# Mutating an antibody Fv against the smoothelin-like protein 2 CH domain

The target was the calponin-homology (CH) domain of human smoothelin-like protein 2.

Target sequence (residues unprefixed below): SSIKQILLEWCRSKTLGYQHVDLQNFSSSWSDGMAFCALVHSFFPDAFDYNSLSPTQRQKNFELAFTMAENLANCERLIEVEDMMVMGRKPDPMCVFTYVQSLYNHLR

Starting Fv (heavy chain H: and light chain L:, each numbered sequentially): VH: QVQLQESGPGLVKPSQTLSLTCSFSGFSLSTSDQNLGWIRQPSGKGLEWLAHIYASNKKAYNPSLKSRLTISKDTSKNQVSLKITSVTAADTAVYFCAHLDFEEELKEYWGQGTLVTVSS VL: DIQMTQSTSSLSASVGDRVTITCRASQSIGFALNWYQQKPGKAVKLLIYYVDNLQSGVPSRFSGSGSGTDYTLTISSLQQEDFATYFCQQILGFSYTFGQGTKLEIK

In silico complex, binder last:
């Protein structure tokens, strides 16, 4: 398996059971921010209420996930919230992969 | 077949702006999972990454040089350009462009480089 | 910034030897480490990406290993054509840095 597939499977395993998360790629599957929130929440379940989140609140979801990863896991913001908002529903998969790789390095 | 060719001025005077162009063929920088970047190597020294640009137009710059660097692409011409302002002798180097494609396995191709000398 | 250190700047070995080149990161970079080969007058060539993945077309005598901050490139049986300078590169995030290089000279 490729390094991409290995990383994606790790993300799937950590987000098992999380509503609104269906990880198929490093692009559209991350576009509403729910997957980022779920991944961070899987390591810090007391940090915020995942079940109160909505996939329609993209900007809020990115801000929450990136802030929590930075504050709780020392994972710096490699992607800004504005970057994800501008990229829309098919964010640049190389950019998403880069950030998820950093999450892996800091969370695992 | 992927091909990359750097072009530049050869000689630039101090304080001027250095402009470099990477012309490429064998791929299009309009599909995902790709970037194209610039690396330089002063004579007898190591490699220094300068910048890269993604298919999405996201840009990344070497933090120590960021204020002097501008990377851009022209997809219709299959070109990526780099500008370095306020050059000094420390900017004398061979400049390489490199293409990274990470759709499945990582593939990376480098040009042969172009020498730029900064001298009065 | 993440600094990459190759403590050996030059190394001599004979054809057939097992050669190990080391690289150390100033902080943990996980699997975000590439190795490159540069021969005089030739284009720079990616050998290994993400620690231990051989680039297509690279001979199987090349291998990589390491984790955390310490990484190695190994050539299991050195060949005449392996005379070159070898660079490690960290690729964690959007800021890349290279080690200073290790020049491999064949006796």
């Amino acid at each position: 398996s490729s390094i991409k597939q290995i990383l994606l499977e790790w993300c799937r395993s950590k987000t098992l059971g999380y509503q609104h998360v269906d990880l198929q790629n490093f692009s559209s599957s991350w576009s509403d921010g729910m997957a980022f929130c779920a991944l961070v929440h899987s390591f810090f379940p007391d940090a915020f209420d995942y079940n109160s989140l909505s996939p329609t609140q993209r900007q809020k979801n990115f801000e929450l996930a990136f802030t929590m990863a930075e504050n709780l896991a020392n994972c710096e913001r490699l992607i800004e919230v504005e970057d994800m908002m501008v990229m829309g529903r098919k964010p640049d998969p190389m950019c998403v992969f880069t950030y998820v790789q950093s999450l892996y390095n800091h969370l695992r | 077949q992927v091909q990359l060719q750097e072009s530049g001025p050869g000689l630039v005077k101090p304080s001027q702006t250095l402009s470099l162009t990477c012309s490429f063929s064998g791929f299009s920088l309009s599909t995902s999972d790709q970037n194209l970047g610039w690396i330089r190597q002063p004579s007898g020294k190591g490699l220094e990454w300068l910048a890269h640009i993604y298919a999405s137009n996201k840009k990344a710059y070497n933090p120590s040089l960021k204020s002097r660097l501008t990377i851009s692409k022209d997809t219709s011409k299959n070109q990526v350009s780099l500008k370095i302002t306020s050059v000094t002798a420390a900017d004398t180097a061979v400049y390489f462009c490199a293409h990274l494609d990470f759709e499945e396995e990582l593939k990376e191709y480098w040009g042969q480089g172009t020498l730029v000398t900064v001298s009065s | 910034d993440i600094q990459m250190t190759q403590s050996t700047s030059s190394l001599s070995a004979s054809v057939g030897d097992r050669v190990t080149i080391t690289c150390r990161a100033s902080q943990s970079i996980g699997f975000a480490l590439n190795w490159y080969q540069q021969k005089p007058g030739k284009a720079v060539k990616l050998l290994i990406y993400y620690v231990d993945n051989l680039q297509s077309g690279v001979p199987s005598r090349f291998s990589g290993s390491g984790s955390g901050t310490d990484y190695t490139l190994t050539i299991s049986s050195l060949q005449q054509e392996d005379f070159a300078t070898y660079f490690c590169q960290q690729i964690l995030g959007f800021s890349y840095t290279f080690g200073q290089g290790t020049k491999l000279e064949i006796k």

All structures and binding effects here were computed, and none was measured.

## CDR-H2 and CDR-L3

Scoring H:Y54->I suggested far poorer binding than the starting design. This CDR-H2 tyrosine had rested against M94 and C95 on a target helix, and with isoleucine no reliable pose emerged. A shorter, branched side chain probably could not cover that surface as the ring did.

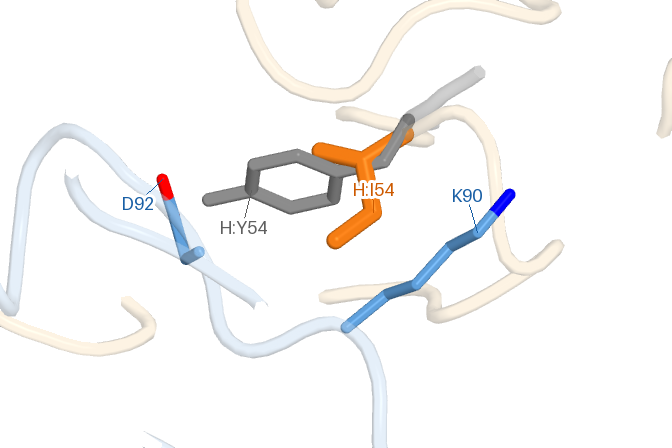
H:Y54->I near target K90 and D92, old binder overlaid on the new pose, with the old side chain gray, the new orange and target residues blue. Here and below, any dashes link polar atoms that lie close in one sampled model; the text counts only contacts that most of the models share.

With H:Y54->V and L:G93->W applied, binding was predicted to drop sharply. Valine touched D92 instead of M94 and C95, and H:S56 lost a hydrogen bond to D92. The CDR-L3 tryptophan reached M94, C95 and T98 without rescuing the candidate. Losing the tyrosine was again the likely problem, though the tryptophan may have contributed.

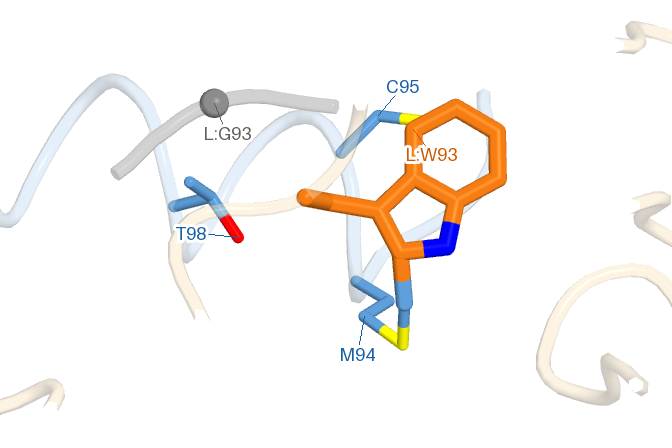
L:G93->W with target M94, C95 and T98, old binder overlaid on the new pose.

H:K58->L with L:G93->N probably left the Fv a weaker binder in the prediction. Leucine kept the contact with C95 but gave up lysine's salt bridge to D83. Asparagine hydrogen-bonded to E76 and S102 and leaned on L78, which glycine had only grazed, apparently for no net gain.

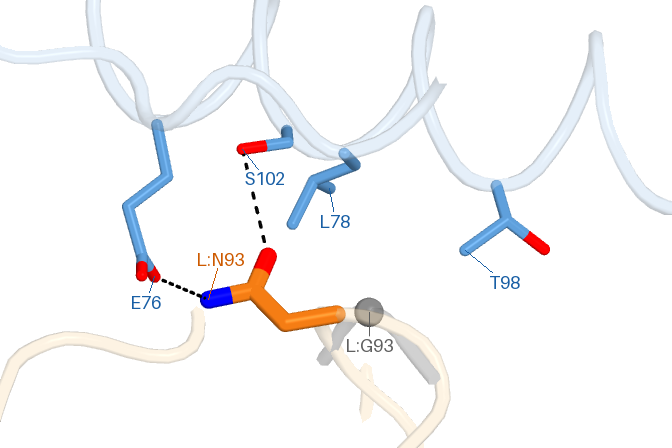
L:G93->N with target E76, L78, T98 and S102.

The modelled effect of H:K58->Y with L:G93->N was probably detrimental. Tyrosine traded the salt bridge for packing against D83 and a hydrogen bond to the L78 backbone, and it still met C95. Asparagine contacted only L78. Since this candidate and the previous one shared the asparagine, neither isolated the cost of removing lysine.

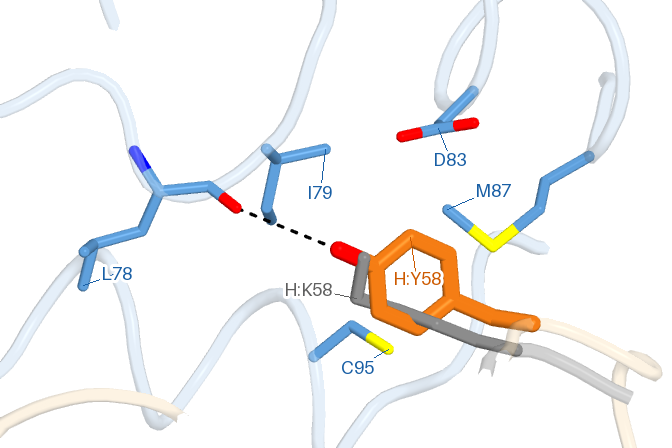
H:K58->Y with target L78, I79, D83, M87 and C95.

The binder with L:L92->H and L:G93->L was predicted to roughly match the best design so far, still the starting Fv. Histidine kept the original contact with S102, reached N105 and hydrogen-bonded to Q101 and S102, while the new leucine met L78. Elsewhere, H:F102 lost M94. The hydrogen bonds may only have repaid the cost of displacing water.

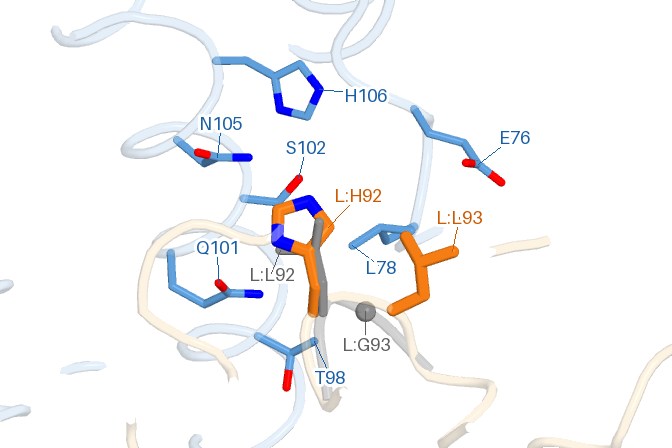
L:L92->H and L:G93->L with target L78, Q101, S102 and N105.

## CDR-H3 and the surrounding loops

Scoring H:Q34->Y with L:F31->T suggested that binding was probably poorer. Either residue at H:34 only brushed M94. In CDR-L1, however, phenylalanine had covered I3, Q101 and Y104, whereas threonine scarcely reached Q101, and the L:G30 backbone bond to N105 disappeared. The missing ring seemed the likelier cause.

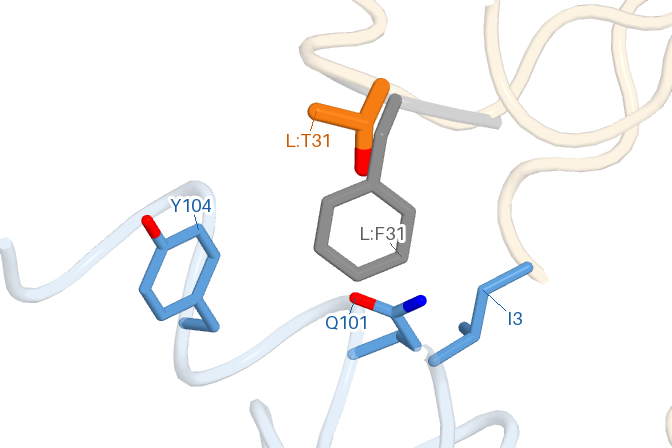
L:F31->T with target I3, Q101 and Y104.

With H:L100->R and H:E103->A applied, predicted binding went up, and both CDR-H3 mutations were carried forward. Arginine lay against M94 as leucine had, presumably through its aliphatic stem. Alanine lost the backbone hydrogen bond to K4, and H:F102 slipped off M94, so the contacts did not explain the gain.

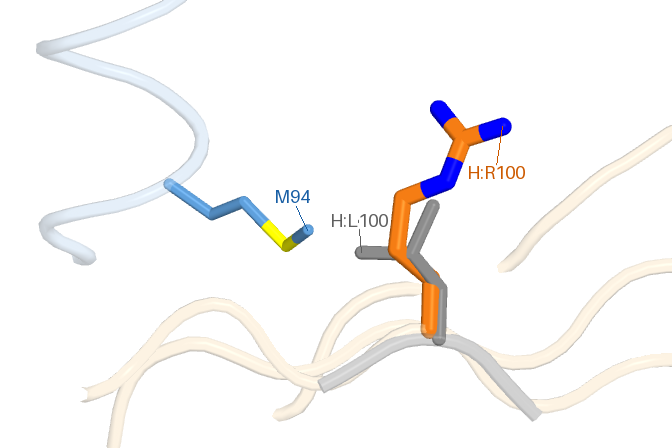
H:L100->R with target M94.

H:F102->D with H:A103->D left a weaker predicted binder. H:D102 preserved the backbone bond to K4 but lost the ring's packing against I3, K4 and F97, while H:D103, like alanine, hardly met K4. CDR-L1 also lost contacts. Acidic groups near a lysine can look attractive, but this patch appeared to need nonpolar cover more.

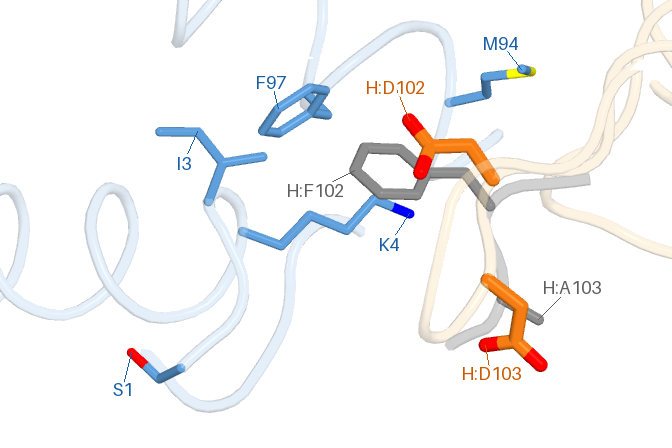
H:F102->D and H:A103->D with target I3, K4, M94 and F97.

The computed effect of H:E104->L with L:Y49->S was about neutral, and neither was kept. H:104 went from skimming S1 to skimming K4, and framework position L:49 had no lasting target contact before or after. Both seemed too peripheral for these changes to matter much.

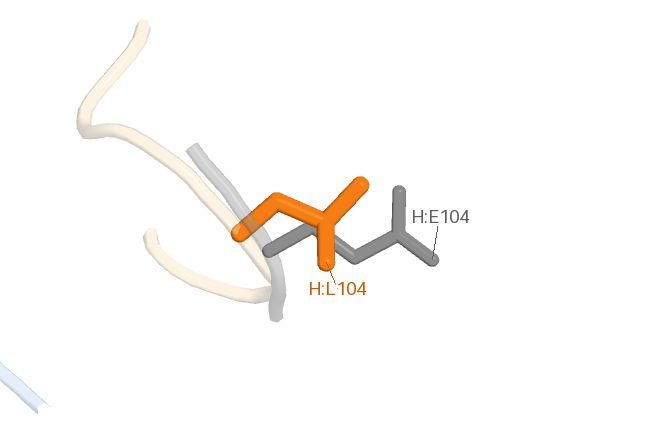
H:E104->L, with no target residue close enough to draw.

The binder with H:E105->A and L:Y50->L was predicted to fall far short of the best design so far, and it could not be placed reliably. The glutamate had only grazed S1, but the CDR-L2 tyrosine had covered I3 and F97 and hydrogen-bonded to Q101. That made the tyrosine's loss the more plausible cause.

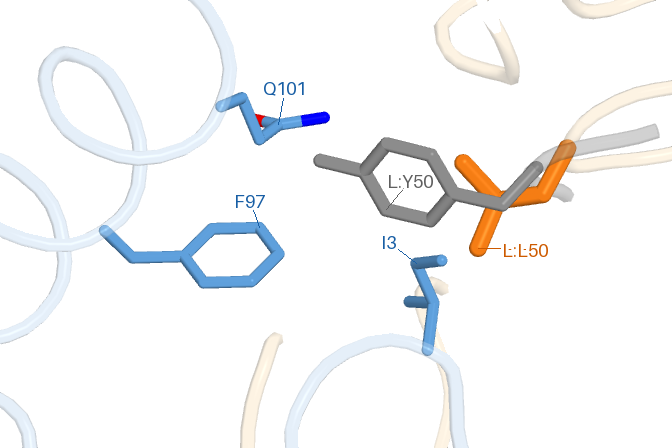
L:Y50->L with target I3, F97 and Q101.

## The light chain beside Q101 and N105

Scoring H:E104->Q with L:A32->N suggested much poorer binding. H:104 merely lost its faint contact with S1. Asparagine gained a hydrogen bond to Q101, which alanine had hardly reached, but the L:S28 and L:G30 backbone bonds to N105 vanished and H:F102 lost I3. The larger side chain may have pushed CDR-L1 out of position.

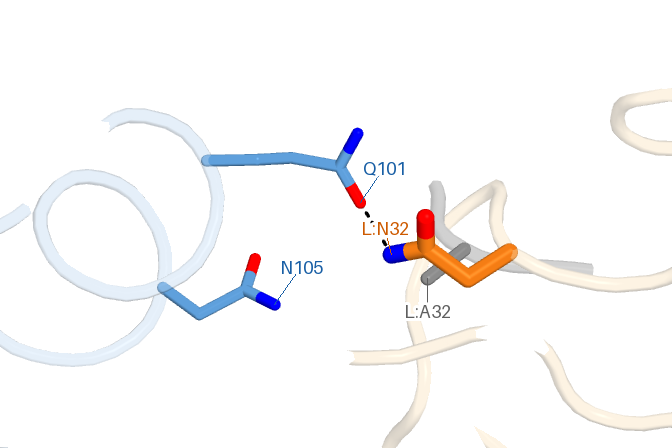
L:A32->N with target Q101 and N105.

With L:I91->T applied, modelled binding rose slightly, and the mutation was kept. Both residues bonded to Q101 through the backbone, and neighboring L:L92 now did so too. The smaller threonine perhaps helped indirectly by letting CDR-L3 settle against the helix.

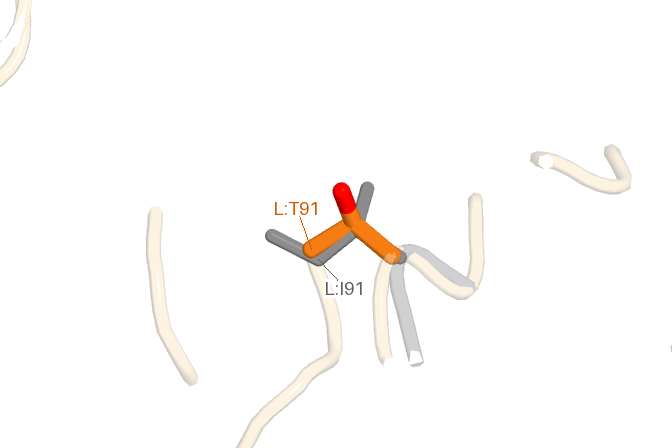
L:I91->T, with no target residue close enough to draw.

## The heavy chain around D92, M94 and C95

H:S32->E with H:N35->Y left a far weaker predicted binder. These CDR-H1 positions still touched P93 and M94, respectively, but backbone bonds were lost from H:S56 to D92 and from L:T91 and L:L92 to Q101. The added bulk may have shifted the whole Fv on the target.

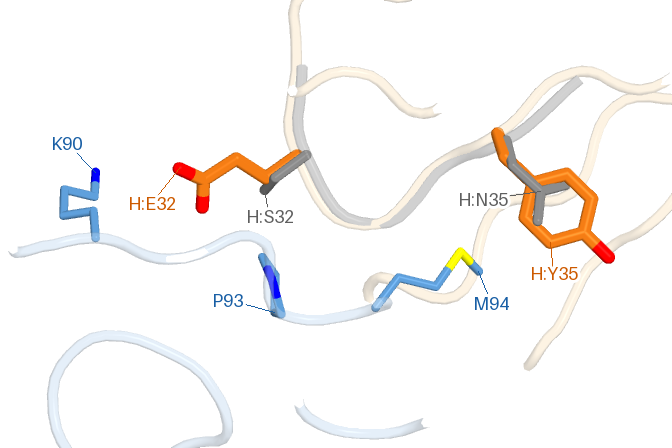
H:S32->E and H:N35->Y with target K90, P93 and M94.

The predicted effect of H:N35->A with H:E104->D was roughly neutral, so the candidate was set aside. Alanine retained asparagine's contact with M94, and aspartate gained a bond to the S1 backbone. Losses elsewhere, including the H:K58 salt bridge and the H:Y54 contact with C95, may have offset any benefit.

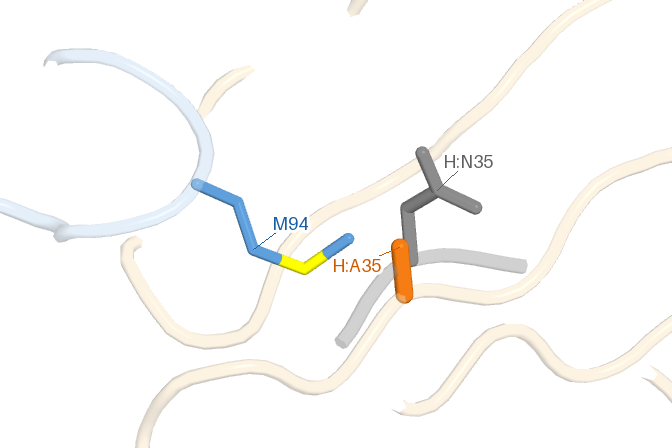
H:N35->A with target M94.

The binder with H:D33->G and H:F102->Q was expected to underperform the best design so far by a wide margin. Glycine gave up a salt bridge to K4 and close packing against P93. Glutamine touched M94 and F97 but no longer held I3 or K4. Both mutations thus released K4, a plausible reason for the drop.

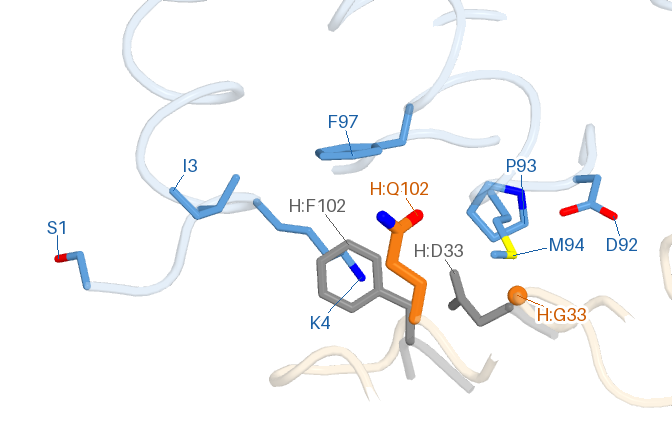
H:D33->G and H:F102->Q with target I3, K4, P93, M94 and F97.

Scoring H:S56->R with H:K58->W suggested far poorer binding. Serine had held D92 through backbone and side-chain hydrogen bonds, whereas the long arginine bonded to S27 and the backbone of K90 and P91. Tryptophan spread over D83, M87 and C95 without the salt bridge, and H:Y54 lost C95. Abandoning D92 probably hurt, although crowding by tryptophan could not be excluded.

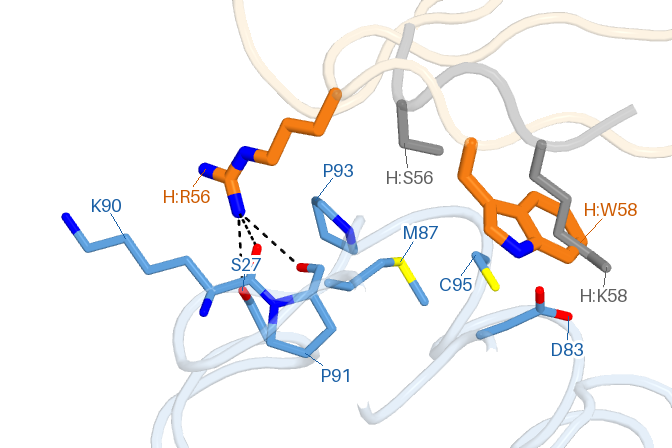
H:S56->R and H:K58->W with target S27, D83, M87, K90, P91 and C95.

With H:N35->A and H:K58->F applied, computed binding went up slightly, and both were carried forward. Alanine again kept M94, which H:F102 also regained. Phenylalanine replaced the salt bridge with packing across D83, M87 and C95, and sulfur-containing side chains generally suit aromatic rings. Since the alanine had appeared in a neutral pair, the ring was a plausible contributor, but it was never tested alone.

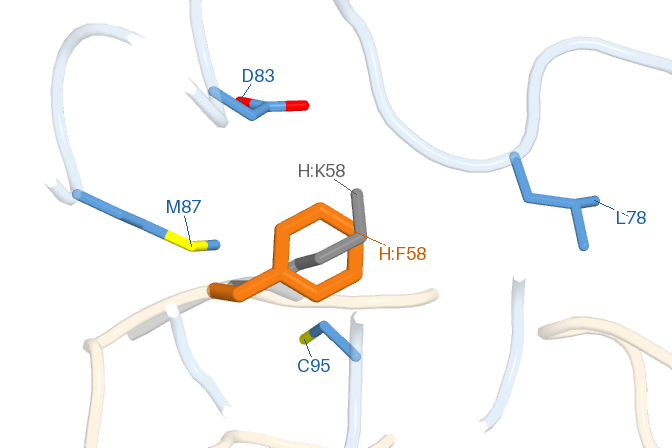
H:K58->F with target L78, D83, M87 and C95.

H:R100->T with H:A103->K left a slightly stronger predicted binder, and both were kept. Threonine contacted M94, as leucine and arginine had. Lysine restored the backbone bond to K4 once made by glutamate, so that bond evidently needed no particular charge. H:S32 lost P93, and the gain could not be assigned to either mutation.

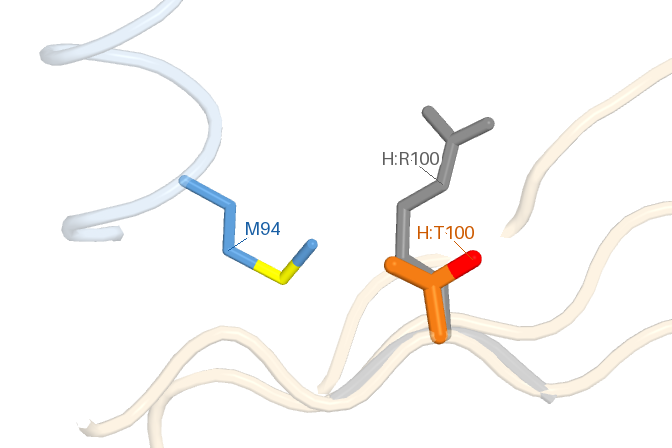
H:R100->T with target M94.

## The whole interface

The best design overall carried H:N35->A, H:K58->F, H:L100->T, H:E103->K and L:I91->T. It was predicted to bind far better than the starting Fv, with a confidently modelled interface.

Final sequence: VH: QVQLQESGPGLVKPSQTLSLTCSFSGFSLSTSDQALGWIRQPSGKGLEWLAHIYASNFKAYNPSLKSRLTISKDTSKNQVSLKITSVTAADTAVYFCAHTDFKEELKEYWGQGTLVTVSS VL: DIQMTQSTSSLSASVGDRVTITCRASQSIGFALNWYQQKPGKAVKLLIYYVDNLQSGVPSRFSGSGSGTDYTLTISSLQQEDFATYFCQQTLGFSYTFGQGTKLEIK

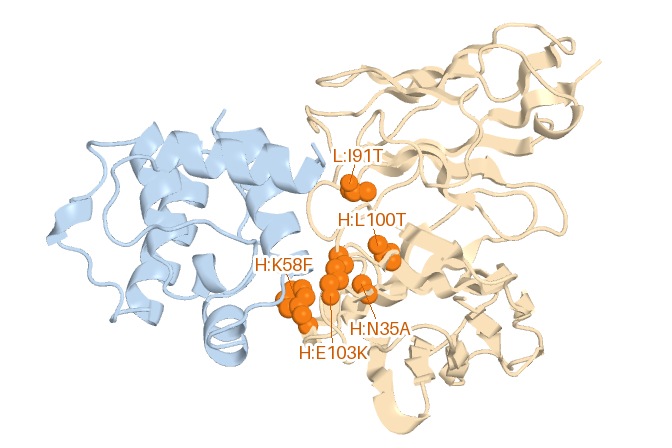
The final complex, with the target pale blue, the binder pale orange and side chains that differ from the start as orange spheres.

The predictions favored aromatic cover for this target's helices: H:Y54 on M94 and C95, H:F102 and L:Y50 on I3 and F97, and L:F31 on I3, L7, Q101 and Y104. Candidates replacing any of these fared worse or probably worse, though only H:Y54 was changed alone. H:F58 extended that cover to M87, while L:F94, never mutated, lay against L78, C95 and T98.

The favored polar anchors were an acid at H:33 for K4, a small hydrogen-bonding residue at H:56 for D92, and backbone bonds from CDR-H3 to K4 and from CDR-L1 to N105. Compact side chains suited H:35, L:32 and L:91, whereas H:100 and H:103 accepted varied chemistry. The predictions argued against removing the rings, releasing K4 or D92, or adding bulk that gained a local contact at the expense of backbone bonds elsewhere.